User: Which surface of the target does this nanobody cover?

The target, an antibiotic biosynthesis monooxygenase from actinomycetes: MSQNPVVVTAVFQFRPDARDRVRDALRAAAARVHEEPGCELYALHEAEDRLVLVEKWASRRALDTHSAATAVRDLHARVDDLLLAPAEVTVLSPVPSGRPDRGAL

The starting nanobody: QVQLQESGGGLVQAGGSLRLSCAASGRGLTLRQMGWFRKAPGKEREFVAAINYSLDKIYYADSVKGRFAFSRDNAKNTVYLQMNSLKPEDTAVYYCVALFVRRISPFVEKLTWYWGQGTQVTVSS

Here is the predicted structure of the unmutated complex.
């Protein structure tokens, strides 16, 4: 039986003058997070007014360990006052459907 | 709906001690992590110490390890930071920080970091 992976979206609505600083902080965090146990995806995306992470973790325990790790602590310390609101972090349960290669992360 | 109440800051001589406390409340929310960051003038915010409740593990920044002691009162959702052997470089505003979880459904959780207003710690030489 395989693990129960979890998916996370994290949305960082940056102040207009802080885009580059938030992007740089997230890139630095991603490099460290990719080396964390159970990280299967940590992919940064940029939109007009926000940066978005799409994440996949091998298990809930891997995610919980990540949430306490130095990379995410350093990230929050660098960006919290650069955002218009607290980062929106949503933990999701996958619902695989249709073709496996197109209906699941 | 979330409240963080910090106390215990003040002025102290180098080598002295202070004890910070922070009480957290949030109806309908689960407390996942709680801890302390600090901000000195001209510096970025710096992690100090925290607990992750789901892992039952306490973490310290290297700069305070051995000098600061973190403790908690689970019944009151309160954490304490005993700061010993204080140095002038410990001078900062100390912020209580909490990570709360709101369960939207059996399958969806929202995680939000909350920051207190801060309490000033000043260490004179």
């Amino acid at each position: 039986m395989s693990q129960n992976p979890v998916v996370v979206t994290a949305v960082f609505q940056f102040r207009p003058d802080a885009r580059d600083r938030v992007r740089d902080a997230l890139r630095a965090a991603a490099a460290r997070v990719h080396e964390e146990p159970g990280c299967e995806l940590y992919a940064l995306h940029e939109a007009e007014d926000r940066l978005v992470l799409v994440e996949k973790w091998a298990s809930r325990r891997a995610l919980d360990t990540h949430s306490a790790a130095t990379a995410v602590r350093d990230l929050h310390a660098r960006v919290d006052d650069l955002l218009l609101a607290p980062a929106e972090v949503t933990v999701l349960s996958p619902v695989p459907s249709g073709r496996p290669d197109r209906g699941a992360l | 709906q979330v409240q963080l109440q910090e106390s215990g800051g003040g002025l102290v001589q180098a080598g002295g001690s202070l004890r910070l406390s922070c009480a957290a409340s949030g109806r309908g929310l689960t407390l996942r992590q709680m801890g302390w960051f600090r901000k000195a003038p001209g510096k970025e915010r710096e992690f100090v110490a925290a607990i992750n409740y789901s892992l039952d593990k306490i973490y310290y920044a290297d700069s305070v390890k051995g000098r600061f002691a973190f403790s908690r009162d689970n019944a009151k959702n309160t954490v304490y930071l005993q700061m010993n052997s204080l140095k002038p470089e410990d001078t900062a505003v100390y912020y209580c920080v909490a990570l709360f979880v709101r369960r939207i459904s059996p399958f969806v959780e929202k995680l939000t970091w909350y920051w207190g207003q801060g309490t000033q710690v000043t260490v004179s030489s």

Expert: It covers a helical stretch from target R60 to D81 and the neighboring strand, V89 to L92. Numbering runs sequentially along each chain, without an antibody scheme. The structures are modeled, so every binding effect here is a prediction, not a measurement.

User: With the starting design as reference, binder N52 in CDR2 rests against target A68. Which way, if any, would N52I move binding?

Expert: Predicted binding stays put. Isoleucine keeps that contact, suggesting the amide is dispensable here, though binder R45 loses its salt bridge to target D80. The reference stands.

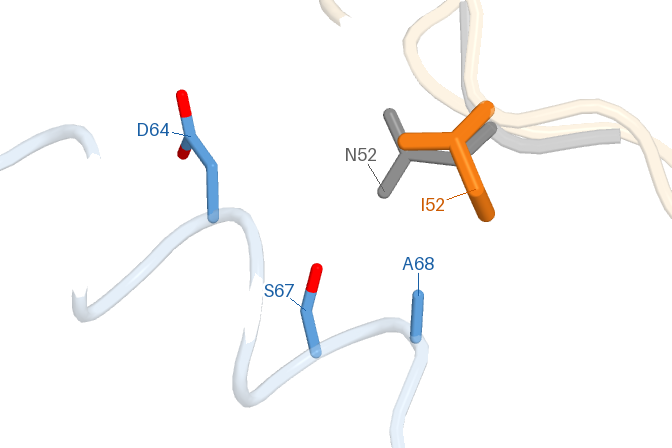
N52I near target D64, S67 and A68, with the old side chain gray, the new orange and target residues blue. Dashes in these pictures mark polar contacts in a single prediction; the discussion ignores those that don't recur across predictions.

User: Binder L111 in CDR3 pairs backbones with target V89 and nestles against V89 and V91. Does L111G bind better?

Expert: No, predicted binding is far worse, with no reliable pose. Glycine probably sacrifices the hydrophobic contact and loosens the paired backbone.

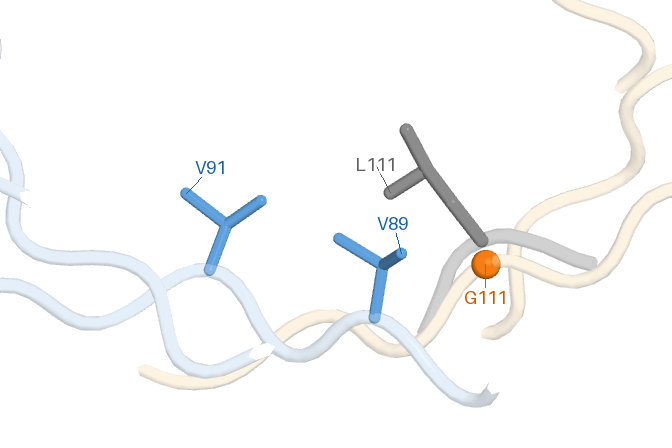
L111G beside target V89 and V91.

User: Binder K110 only grazes target V89 and T90. Should K110M bind worse than the reference?

Expert: Yes, much worse in the model, which cannot place it convincingly. Lysine's faint contacts don't explain that.

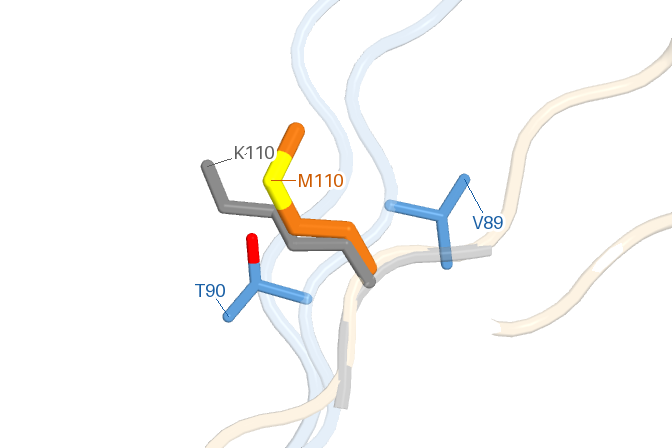
K110M overlaid on the reference pose, near target V89 and T90.

User: Binder Q33 in CDR1 hydrogen-bonds to target S67's backbone and side chain. Is Q33Y an improvement or a liability?

Expert: A large predicted liability. No clear binding arrangement emerges, perhaps because the ring crowds the helix.

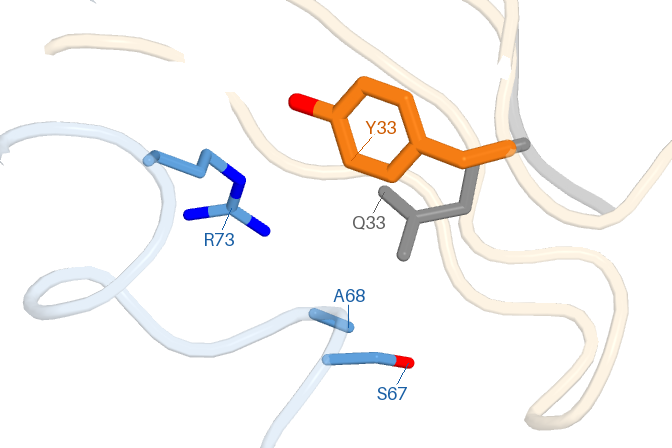
Q33Y overlaid on the reference pose, near target S67, A68 and R73.

User: Binder F107 lies against target S93, hydrogen-bonding through its backbone. Binder E109 pairs backbones with target V91 and salt-bridges to target R60. What's the verdict on F107Y+E109T?

Expert: Unfavorable: far weaker predicted binding and an uncertain pose. Losing the salt bridge is a plausible cause, but neither mutation is isolated.

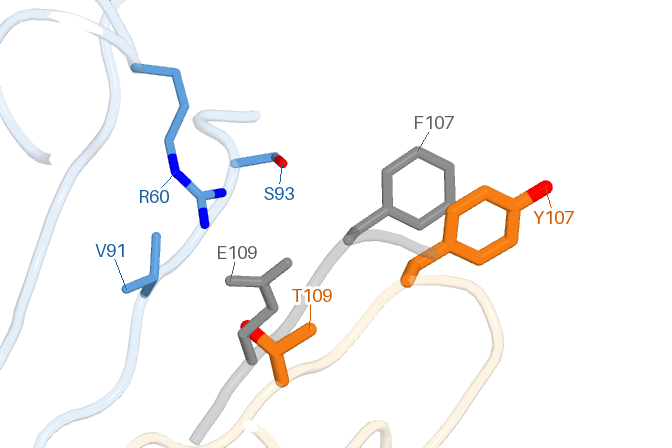
F107Y+E109T overlaid on the reference pose, near target R60, V91 and S93.

User: Binder S54 in CDR2 just brushes target D64. Where would S54Y move binding?

Expert: Sharply downward, by prediction, leaving no dependable pose. There may be too little room for a ring beside the helix.

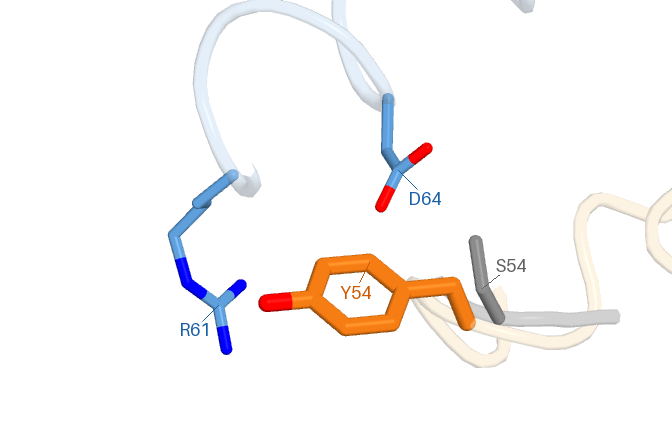
S54Y near target R61 and D64.

User: Binder Q33 bonds to target S67, and binder L55 leans on target D64. Does Q33V+L55Q bind better?

Expert: No, computed binding is much worse, and the placement is unresolved. Valine cannot make glutamine's side-chain hydrogen bonds, and position 55 turns polar; either could matter.

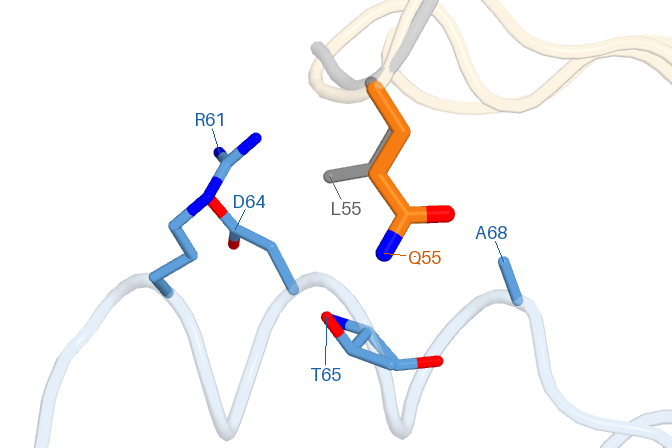
L55Q overlaid on the reference pose, near target R61, D64, T65 and A68.

User: Binder Y59 in CDR2 contacts target A68 and R73, while binder L111 covers the target strand's valines. Should Y59F+L111K bind worse?

Expert: Yes, it is expected to be far worse, with no credible pose. A charge against those valines seems costly, though the missing tyrosine hydroxyl may contribute.

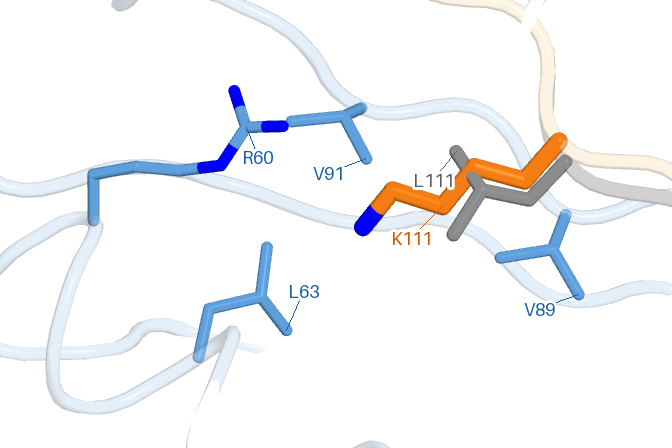
L111K overlaid on the reference pose, near target R60, V89 and V91.

User: Back to binder F107 and E109, which hold target S93, V91 and R60. Does F107I+E109R help or hurt?

Expert: It hurts predicted binding badly, and the model finds no firm placement. Arginine would replace attraction to target R60 with repulsion, but isoleucine's share is unknown.

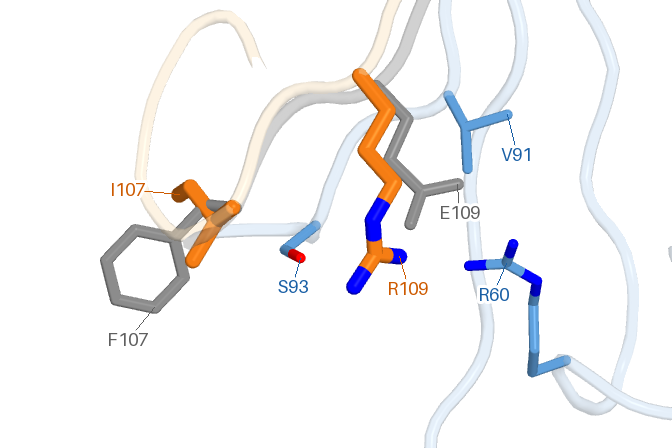
F107I+E109R overlaid on the reference pose, near target R60, V91 and S93.

User: Binder W113 in CDR3 presses against target H76 and hydrogen-bonds to it. What's the verdict on W113Y?

Expert: Favorable: stronger predicted binding, making this the new reference. Tyrosine still touches H76, without the hydrogen bond. Binder framework residues F37, R45 and W115 gain contact with target R73, D81 and A77, respectively. Binder R45 loses its bridge to target D80, and binder Y59 leaves target R73. The smaller ring may let the framework settle closer.

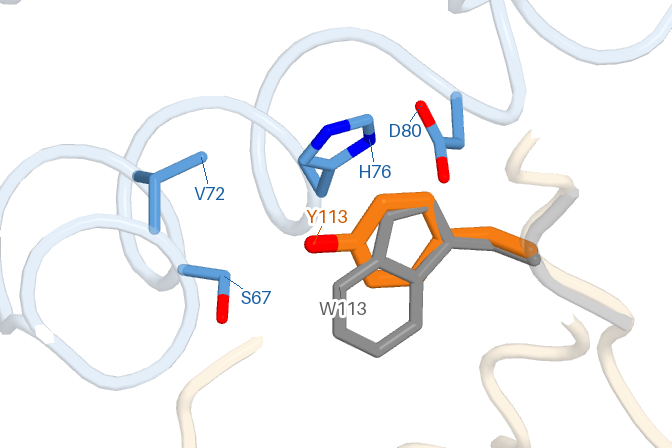
W113Y near target S67, H76 and D80.

User: Binder V108 sits against target L92, and binder K110 skims target V89 and T90. Which way would V108A+K110T move binding?

Expert: Neither way in the model, so the reference stays. Alanine only brushes target V91 and L92, while threonine meets target T90 and binder E109 gains contact with target V91. These changes may offset each other.

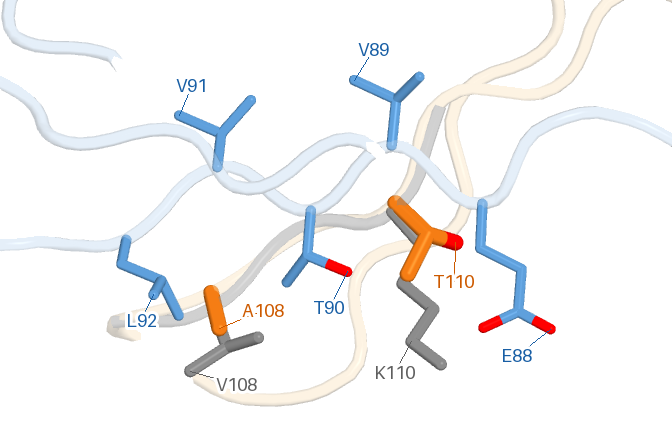
V108A+K110T along target V89 to L92.

User: Binder L111 covers target V89 and V91, and binder Y113 touches target H76. Does L111K+Y113R bind better?

Expert: No, predicted binding collapses, with no trustworthy pose. Both mutations put positive charges where uncharged side chains fit snugly, so either could be responsible.

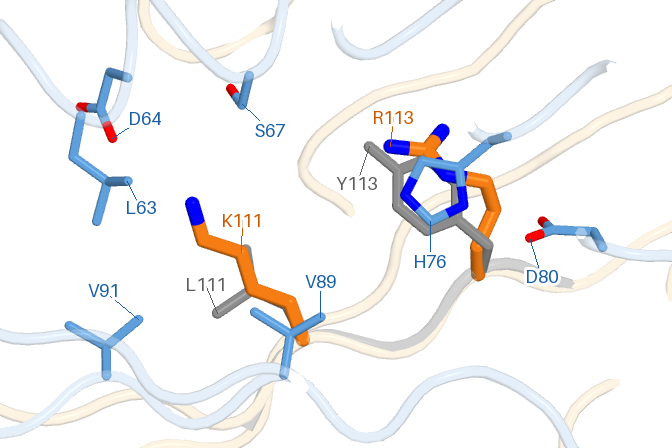
L111K+Y113R overlaid on the reference pose, near target H76, V89 and V91.

User: Binder L55 contacts target D64, and binder Y113 target H76. Should L55Y+Y113I bind worse?

Expert: Yes, far worse by prediction, without a settled pose. Added bulk at 55 or the lost ring at 113 might explain it.

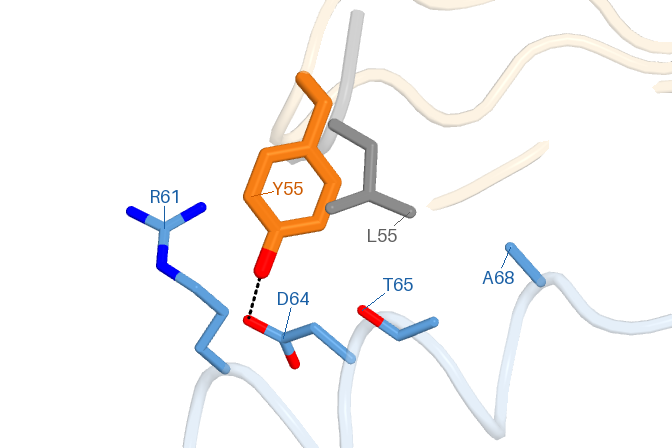
L55Y near target R61, D64, T65 and A68.

User: Binder Q33 now bonds only to target S67's backbone, and binder S54 grazes target D64. Is Q33D+S54A an improvement or a liability?

Expert: It improves predicted binding and becomes the reference. Aspartate trades the hydrogen bond for a salt bridge with target R73, while alanine still skims target D64. The charge pairing is the likelier reason, although neither mutation appears alone.

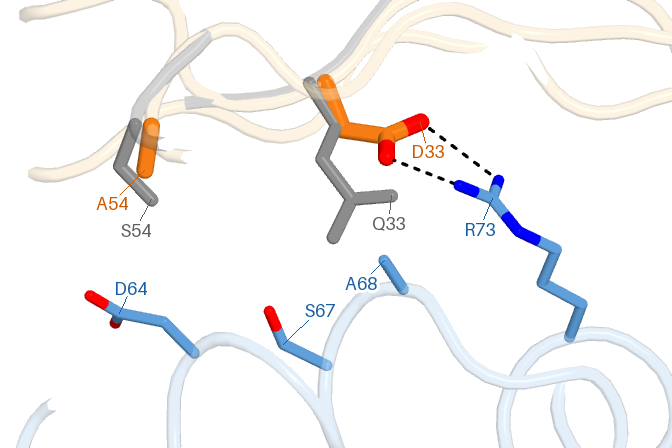
Q33D+S54A near target D64, S67, A68 and R73.

User: Binder V101 in CDR3 has no lasting target contact, and binder V108 rests on target L92. What's the verdict on V101A+V108A?

Expert: Favorable: computed binding strengthens, and both carry forward. Binder A101 remains out of contact, and A108 only grazes target V91 and L92. Binder N52 gains a hydrogen bond to target S67, binder A54 settles on target D64, and binder F107 regains backbone pairing with target S93. Binder R32 loses its salt bridge to target D64. Smaller side chains may help the loop seat, but the credit is shared.

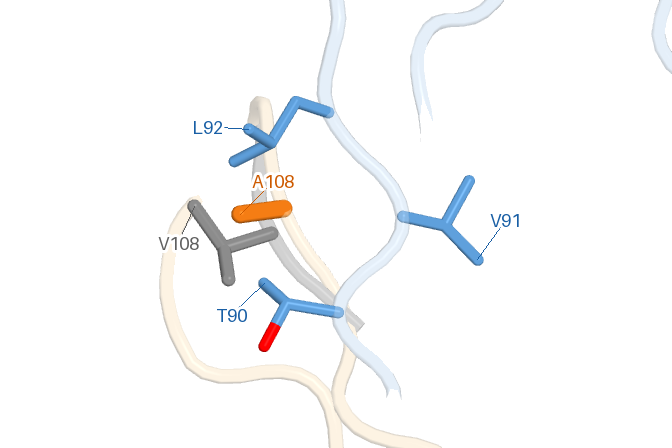
V108A near target T90, V91 and L92.

User: Binder A108 lightly touches target V91 and L92. Where would A108F move binding?

Expert: Steeply downward in the prediction. The ring lies against target T90 and L92, but binder F107 loses a backbone hydrogen bond to target S93. The bulk probably disturbs the loop's alignment with the strand.

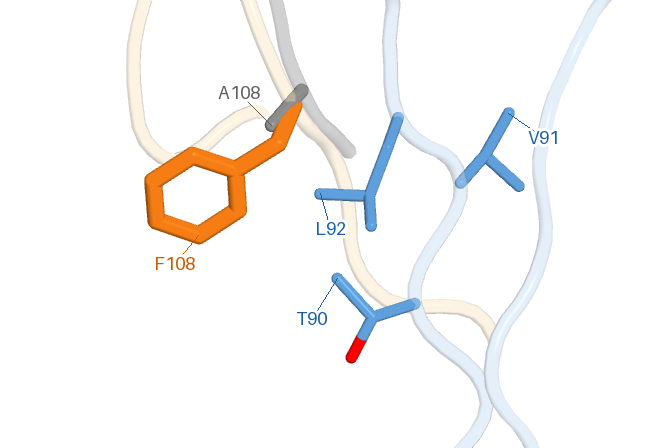
A108F near target T90, V91 and L92.

User: Binder D33 bridges to target R73, and binder L111 covers target V89 and V91. Does D33T+L111N bind better?

Expert: No, modeled binding is far worse, and no pose is convincing. The pair removes a charge partner and puts a polar amide against the valines; either may be costly.

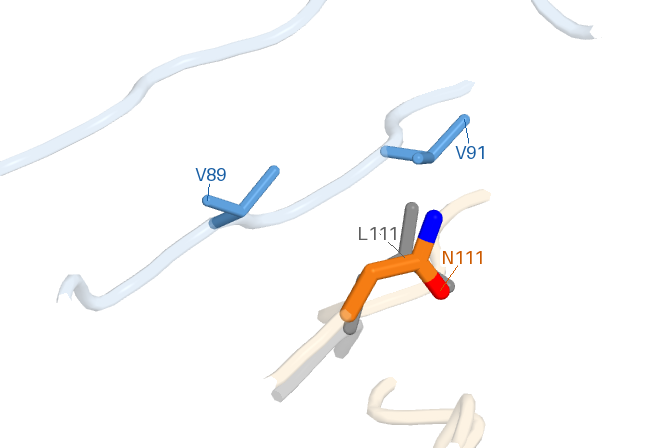
L111N overlaid on the reference pose, near target V89 and V91.

User: Which design comes out best?

Expert: Q33D+S54A+V101A+V108A+W113Y, with a confidently modeled interface and far better predicted binding than the start.

Its sequence: QVQLQESGGGLVQAGGSLRLSCAASGRGLTLRDMGWFRKAPGKEREFVAAINYALDKIYYADSVKGRFAFSRDNAKNTVYLQMNSLKPEDTAVYYCVALFARRISPFAEKLTYYWGQGTQVTVSS

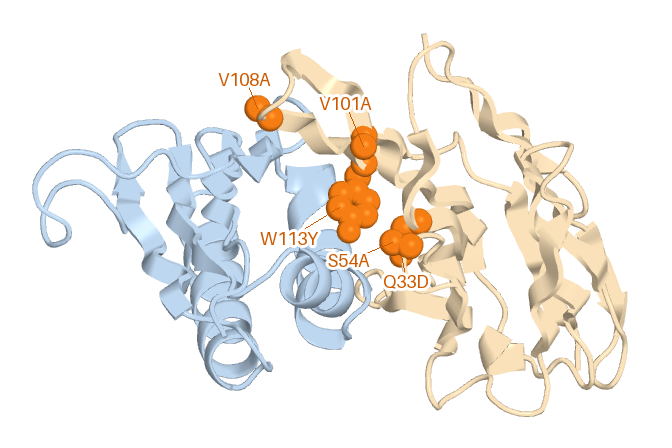
The final complex, with the target pale blue, the binder pale orange and mutated side chains as orange spheres.

User: What does this target want from a binder?

Expert: The predictions favor CDR3 backbone pairing with target V89, V91 and S93 through binder positions 111, 109 and 107, with leucine at 111 covering the valines. They favor acids at binder 33 and 109, facing target R73 and R60, tyrosine at 113 against target H76, and small residues at 54 and 108. Binder N52, L55 and Y59 line the helical surface, while framework F37, R45, F47 and W115 cover target R73 to D81.

They disfavor aromatic rings at binder 33, 54 and 108, methionine at 110 and glycine at 111. Polar or charged residues at 111, and giving up the acid at 109, also look risky, though that evidence comes only from paired mutations.